Student: One glutamate stands out at this site, because the binder meets both its charged side chain and its backbone. It belongs to ferrous iron transport protein A from the Bacteroidota/Chlorobiota group, and the binder is a nanobody.

The target sequence is: MITNPVALSKAAKGSRLVIVEVPEGRARAQLLRLGVTKGELIRCLERLPGGTVVILKHRQEIAIGVGLAAHILVVHAGAEQQGRRS

The starting nanobody is: ELQLVESGGGLVQAGGSLTVSCAASGSSISNLNTGWSRQAPGKERELVAEIAYDGTINYADTVKGRFTISRDNAKNTLYLQMNSLKPEDTAMYYCAAEKREGNTGIGIIYWGQGTQVTVSG

How do they fit together?

Tutor: Every structure and outcome here is a model's prediction, untested by experiment. Numbering runs sequentially along each chain, with no antibody scheme. Your glutamate is target E61. The binder's CDR3 loop lies alongside its strand, with I109, G107 and G105 making backbone hydrogen bonds to target E61, A63 and G65, respectively. Binder I106 nestles among the target's helical residues A27, Q30, L31 and L68. From the framework, W111 hydrogen-bonds to target E61, R45 forms salt bridges with target E46 and E61, and E44 pairs with target K13.

Student: Is the first swap, T104S, bad news for binding?

Tutor: Yes, predicted binding is weaker. Binder T104, in CDR3, rests against target R26 and A27 and hydrogen-bonds to Q30. Serine keeps the hydroxyl but lacks the methyl, which may cost packing, though this variant has no reliable pose to inspect. The starting design remains the incumbent, our best so far.

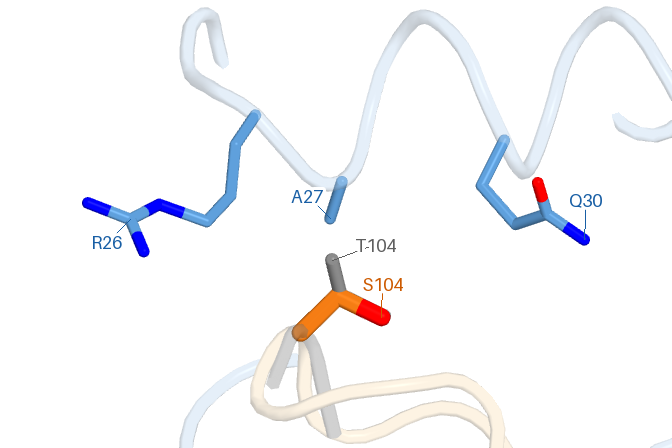
T104S beside target R26, A27 and Q30, with the old side chain in gray, the new one in orange and target residues in blue. These views use one predicted model apiece and draw its polar contacts as dashes; the text goes by what most predictions agree on, which may be fewer bonds.

Student: Does I109W retain, exceed or fall short of the incumbent's binding?

Tutor: It falls far short in the prediction. Binder I109 lies across target V54, E61 and A63. Tryptophan cannot be placed with confidence, and its broad, rigid ring may be too much for that strand surface.

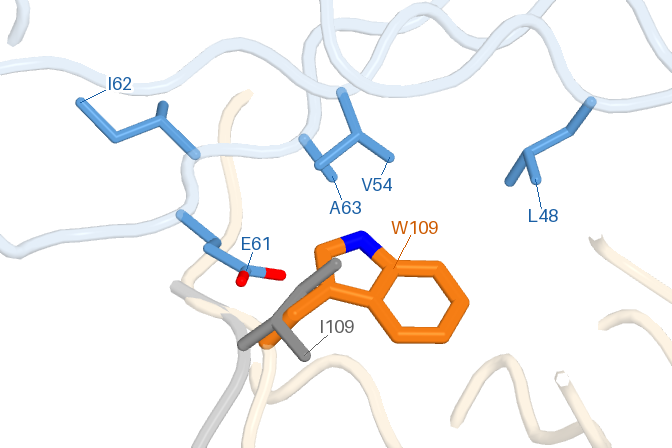
I109W with target L48, V54, E61, I62 and A63.

Student: With I106L, would the binder hold the target more firmly?

Tutor: No, much less firmly, according to the model. The isoleucine's fit against the target helices gives way to an uncertain pose. Leucine is the same size but branches farther from the backbone, which suggests that shape matters here as well as greasiness.

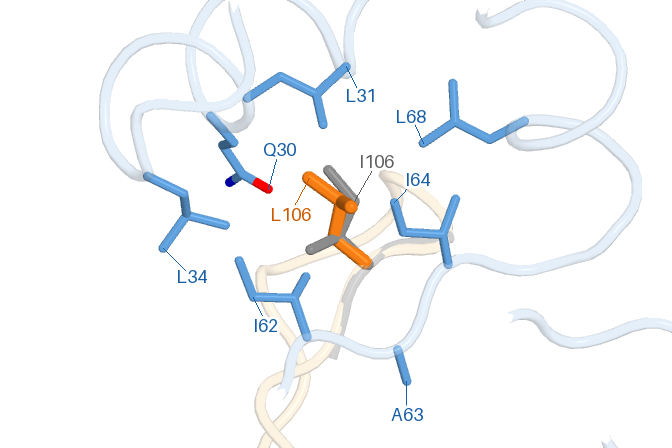
I106L among target Q30, L31, L34, I64 and L68.

Student: What's the verdict on E98I together with E101L?

Tutor: Favorable: stronger predicted binding, and the pair joins the incumbent. In CDR3, I98 leans on target A63 as the glutamate does. L101 gives up the backbone hydrogen bond to target Q30 and only grazes Q30 and L34, while binder T104 also loses its bond to Q30. Removing charges beside nonpolar surface may outweigh those losses, but neither swap can be credited alone.

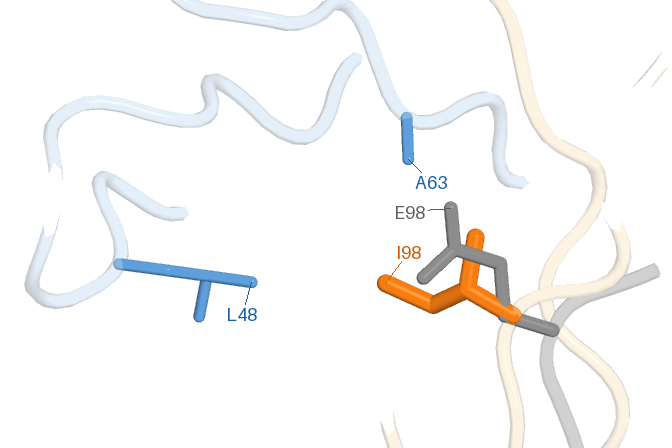
E98I near target L48 and A63.

Student: If N103E and I106F go in, is the complex more or less stable?

Tutor: Far less stable, as computed. In the incumbent, N103 just brushes target R26, and I106 now reaches target I64 as well as the helices. The variant has no dependable pose. Crowding by the phenyl ring is plausible, but this round cannot separate it from the added charge.

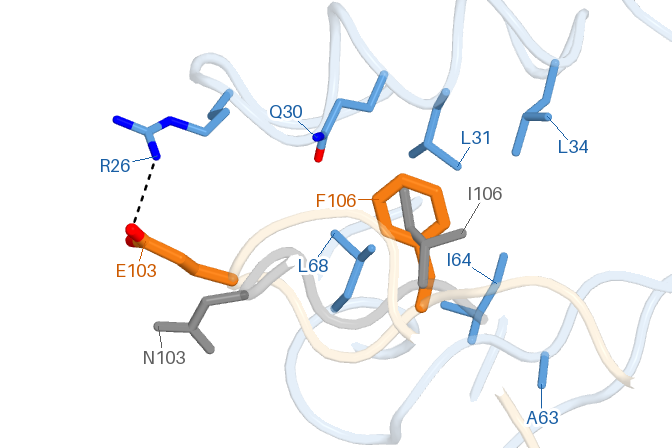
N103E and I106F with target R26, Q30, L31, L34 and L68.

Student: Would G105D improve our hit?

Tutor: No, it's predicted to be a lateral change, so glycine stays. Aspartate preserves the backbone bond to target G65 and adds packing against G65 and L68. Meanwhile binder E44 loses its salt bridge to target K13, and binder I106 loses touch with target I64. The gains and losses may cancel.

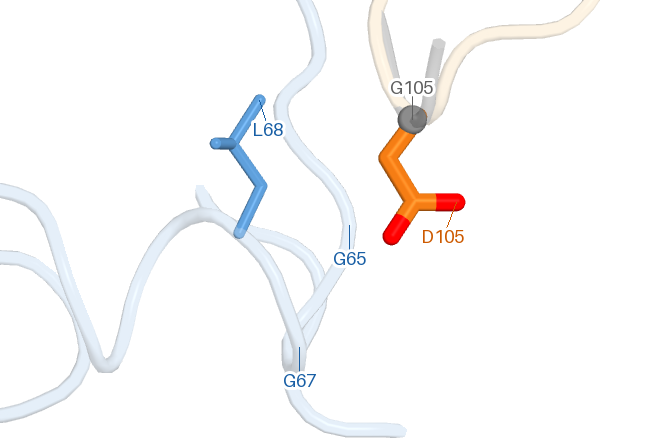
G105D beside target G65, G67 and L68.

Student: Is G107Y with I109Y bad news?

Tutor: Yes, very bad news for predicted binding. Both binder positions pair their backbones with the target strand, at A63 and E61, and with the tyrosines no trustworthy arrangement emerges. Either ring, or both, might obstruct that close approach.

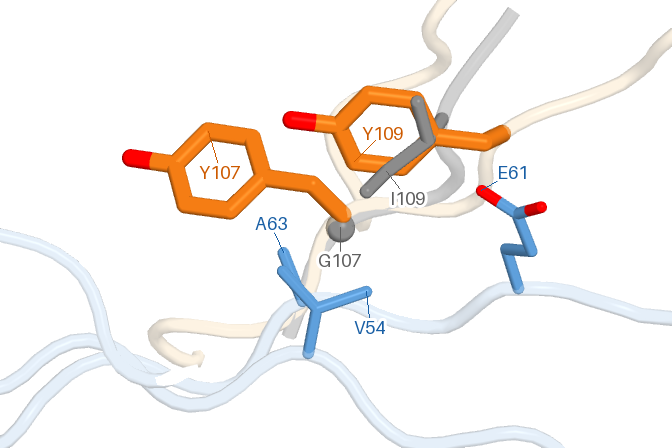
G107Y and I109Y with target V54, E61 and A63.

Student: Does T104A plus I108E match the incumbent, exceed it or fall short?

Tutor: It's expected to fall far short. The incumbent's T104 touches target A27, and its I108 lies against target L34 and Q60. The variant's placement is unresolved. Alanine trims one contact surface and glutamate brings charge beside a leucine, so either could contribute.

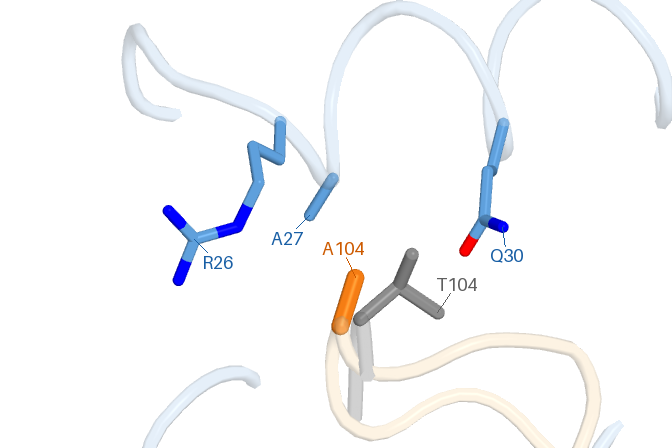
T104A near target R26, A27 and Q30.

Student: Would G105S with I106N give a firmer grip?

Tutor: No, the modelled grip is much looser. Without a reliable pose, I can't say whether the bond from binder position 105 to target G65 survives. Since that position tolerates aspartate, I suspect the polar asparagine facing target L31, I64 and L68, although this round doesn't isolate it.

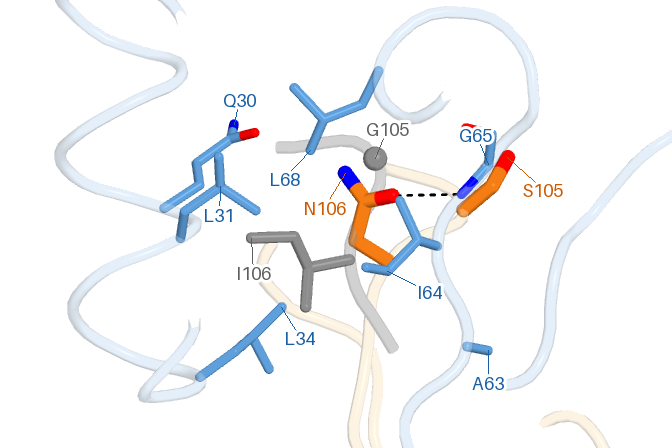
G105S and I106N with target L31, I64, G65 and L68.

Student: What's the binding verdict on T104W?

Tutor: Unfavorable: weaker in the prediction. The incumbent's threonine packs against target A27, while tryptophan reaches both A27 and R26. Those contacts don't explain the decline, and they show that touching more of the target need not help.

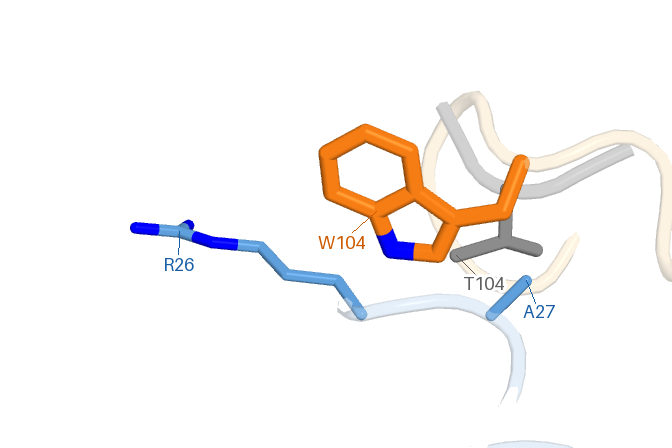
T104W beside target R26 and A27.

Student: Would G107L make the complex more or less stable?

Tutor: Much less stable, the model predicts. Binder G107 hydrogen-bonds to the backbone of target A63, and the leucine variant finds no convincing placement. Glycine has no side chain, so it probably lets the two backbones meet where leucine would wedge them apart.

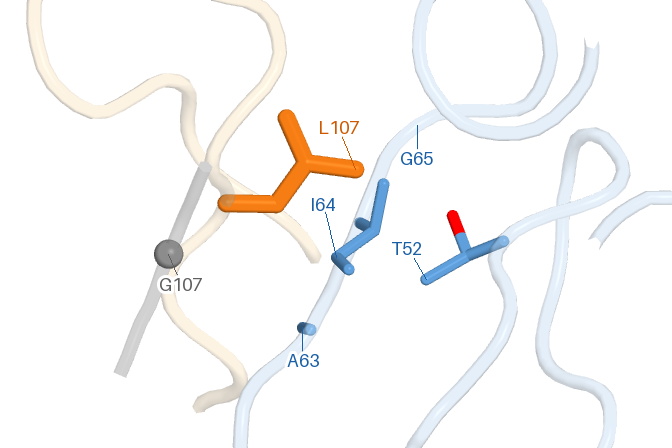
G107L with target T52, A63, I64 and G65.

Student: Would trading the incumbent for I106P be an improvement?

Tutor: No, a predicted setback. Proline keeps target Q30, L31 and L68 and picks up L34, but lets go of A27 and I64. Binder L101 gains packing against target R33 and L34, while T104 leaves target A27 and G105 loses its backbone bond to target G65. Proline's constrained ring seems to reshape the loop at its neighbors' expense.

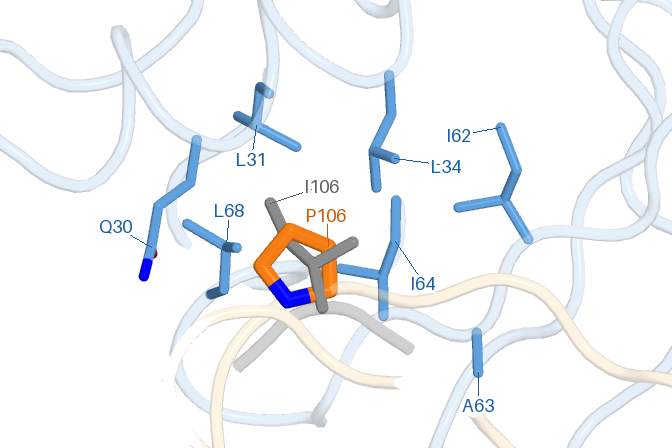
I106P among target Q30, L31, L34, I64 and L68.

Student: Does T104P spell trouble for binding?

Tutor: Yes, computed binding drops. Proline still meets target A27, but binder I106 loses contact with target Q30 and I64. A stiffer backbone at 104 may disturb how that nearby isoleucine sits.

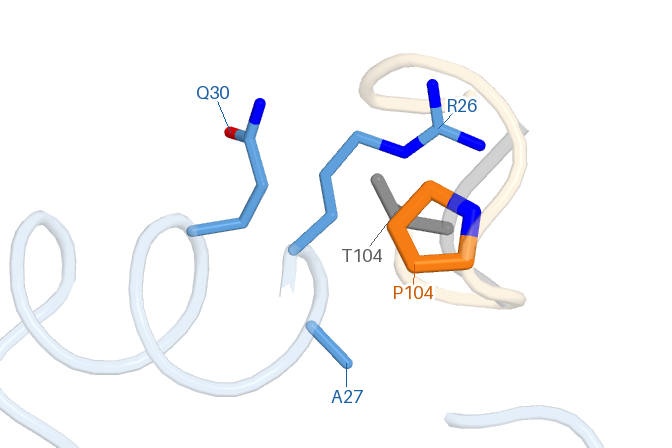
T104P near target R26, A27 and Q30.

Student: How does I98F with I106L measure up to the incumbent?

Tutor: It falls far short in predicted binding. Binder F98 still touches target A63, and L106 meets the same target residues as isoleucine, so the contacts offer no explanation. I106L alone does badly in the starting design, making it the natural suspect, but the effect of I98F is unknown.

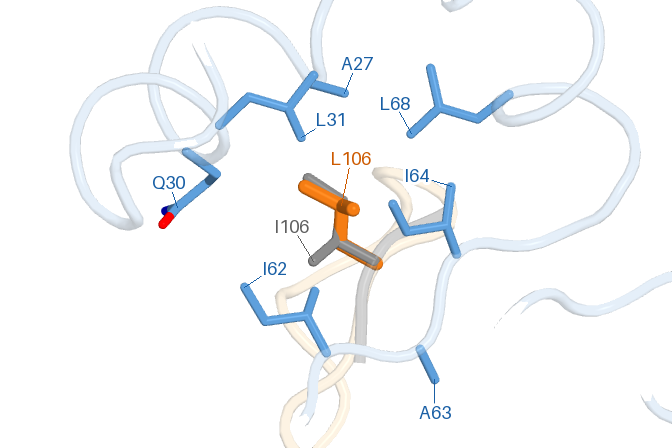
I106L with target A27, Q30, L31, I64 and L68.

Student: Would the binder hold on more tightly with A52L?

Tutor: No, about as tightly as before in the model. This CDR2 position makes no lasting contact with the target as either alanine or leucine, which probably explains the indifference. The incumbent keeps alanine.

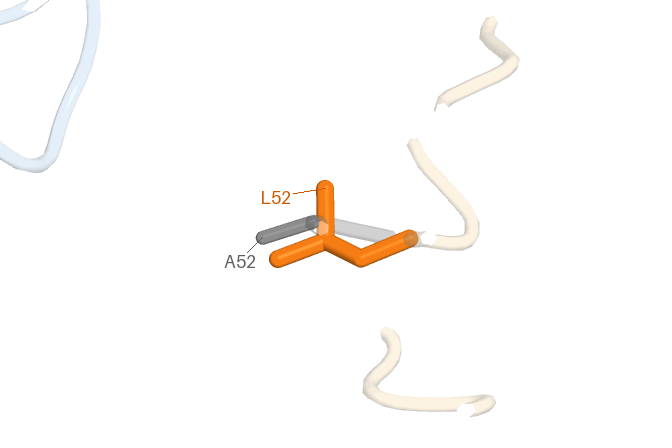
A52L on the binder, with no target residue close enough to be drawn.

Student: And the verdict on I106Y?

Tutor: Unfavorable: much weaker predicted binding. Isoleucine sits among target A27, Q30, L31, I64 and L68, whereas the tyrosine variant settles into no clear position. A large ring tipped with a hydroxyl probably suits neither the size nor the mostly nonpolar lining of that pocket.

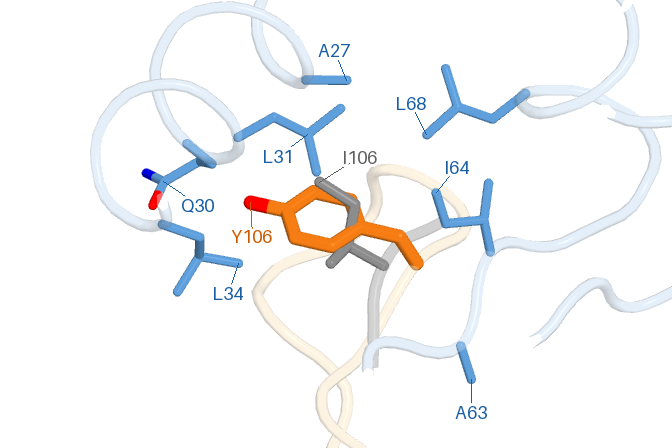
I106Y among target A27, Q30, L31, I64 and L68.

Student: If N58Y goes in, does the complex become more or less stable?

Tutor: More stable by prediction, and Y58 is carried forward. This CDR2 residue contacts P49 in a target loop both before and after the swap. Aromatic rings stack well against proline, so tyrosine may make more of the same contact. The gain comes even though binder E44 loses its salt bridge to target K13.

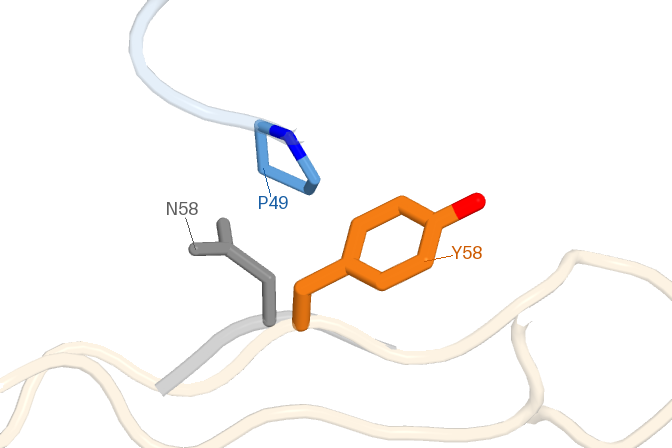
N58Y beside target P49.

Student: Would I109R improve our hit against the target?

Tutor: Yes, it's a large predicted improvement, and this becomes the incumbent. Arginine keeps the backbone bond to target E61 and the packing against V54 and E61, gives up A63, and adds salt bridges to target E46 and E61. Binder R45 loses its own bridge to E61, and I106 slips away from target I64. Arginine's flexible stem probably stands in for isoleucine while its charged tip reaches the acidic pair, a combination that tryptophan and tyrosine cannot offer.

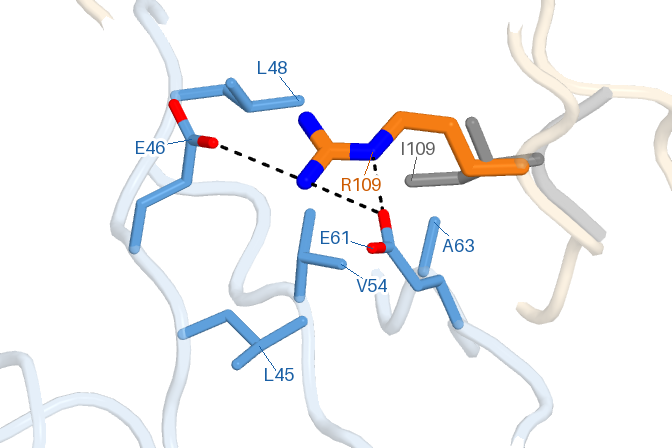
I109R with target E46, L48, V54, E61 and A63.

Student: Which design comes out best overall?

Tutor: The one carrying N58Y, E98I, E101L and I109R, which is predicted to bind far better than the starting nanobody. Its interface is modelled with confidence. There, binder L47 joins Y58 against target P49, L101 rests on target Q30, and the salt bridge between binder E44 and target K13 is present again.

Its sequence is: ELQLVESGGGLVQAGGSLTVSCAASGSSISNLNTGWSRQAPGKERELVAEIAYDGTIYYADTVKGRFTISRDNAKNTLYLQMNSLKPEDTAMYYCAAIKRLGNTGIGIRYWGQGTQVTVSG

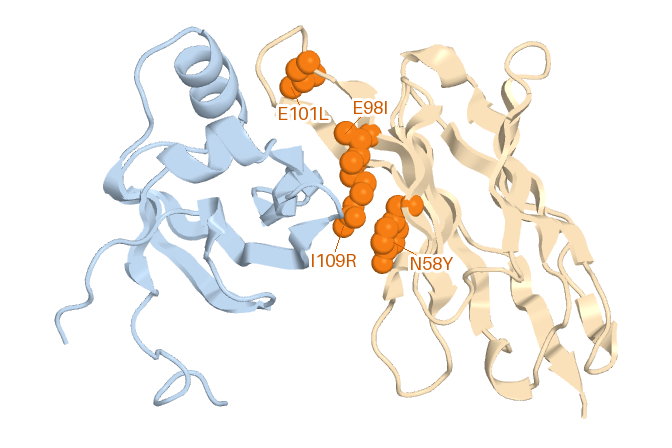
The whole final complex, with the target in pale blue, the binder in pale orange and the side chains that differ from the start as orange spheres.

Student: So what does this target want from a binder?

Tutor: The predictions favor a CDR3 that pairs its backbone with target E61, A63 and G65 and sets two side chains into quite different surroundings. At binder position 106 they favor isoleucine, tucked against the target helices. Leucine and proline each do worse, as does tyrosine, and so do the double swaps containing phenylalanine or asparagine. At 109 they favor arginine, which can lie across target V54 and still reach E46 and E61 with a positive charge. Between the two, glycine at 107 appears to leave room for the backbones to meet.

Around that core, the model prefers threonine at binder position 104 over serine, tryptophan or proline, and tyrosine over asparagine at 58, against target P49. Nonpolar residues at 98 and 101 beat the two glutamates, judged only as a pair. The best design also keeps I108 against target L34 and W111 bonded to target E61, while aspartate at 105 or leucine at 52 makes little difference. The predictions argue against bulk at 107, large aromatic rings at 106 or 109, and assuming that a similar side chain or an extra contact will serve as well as a close fit.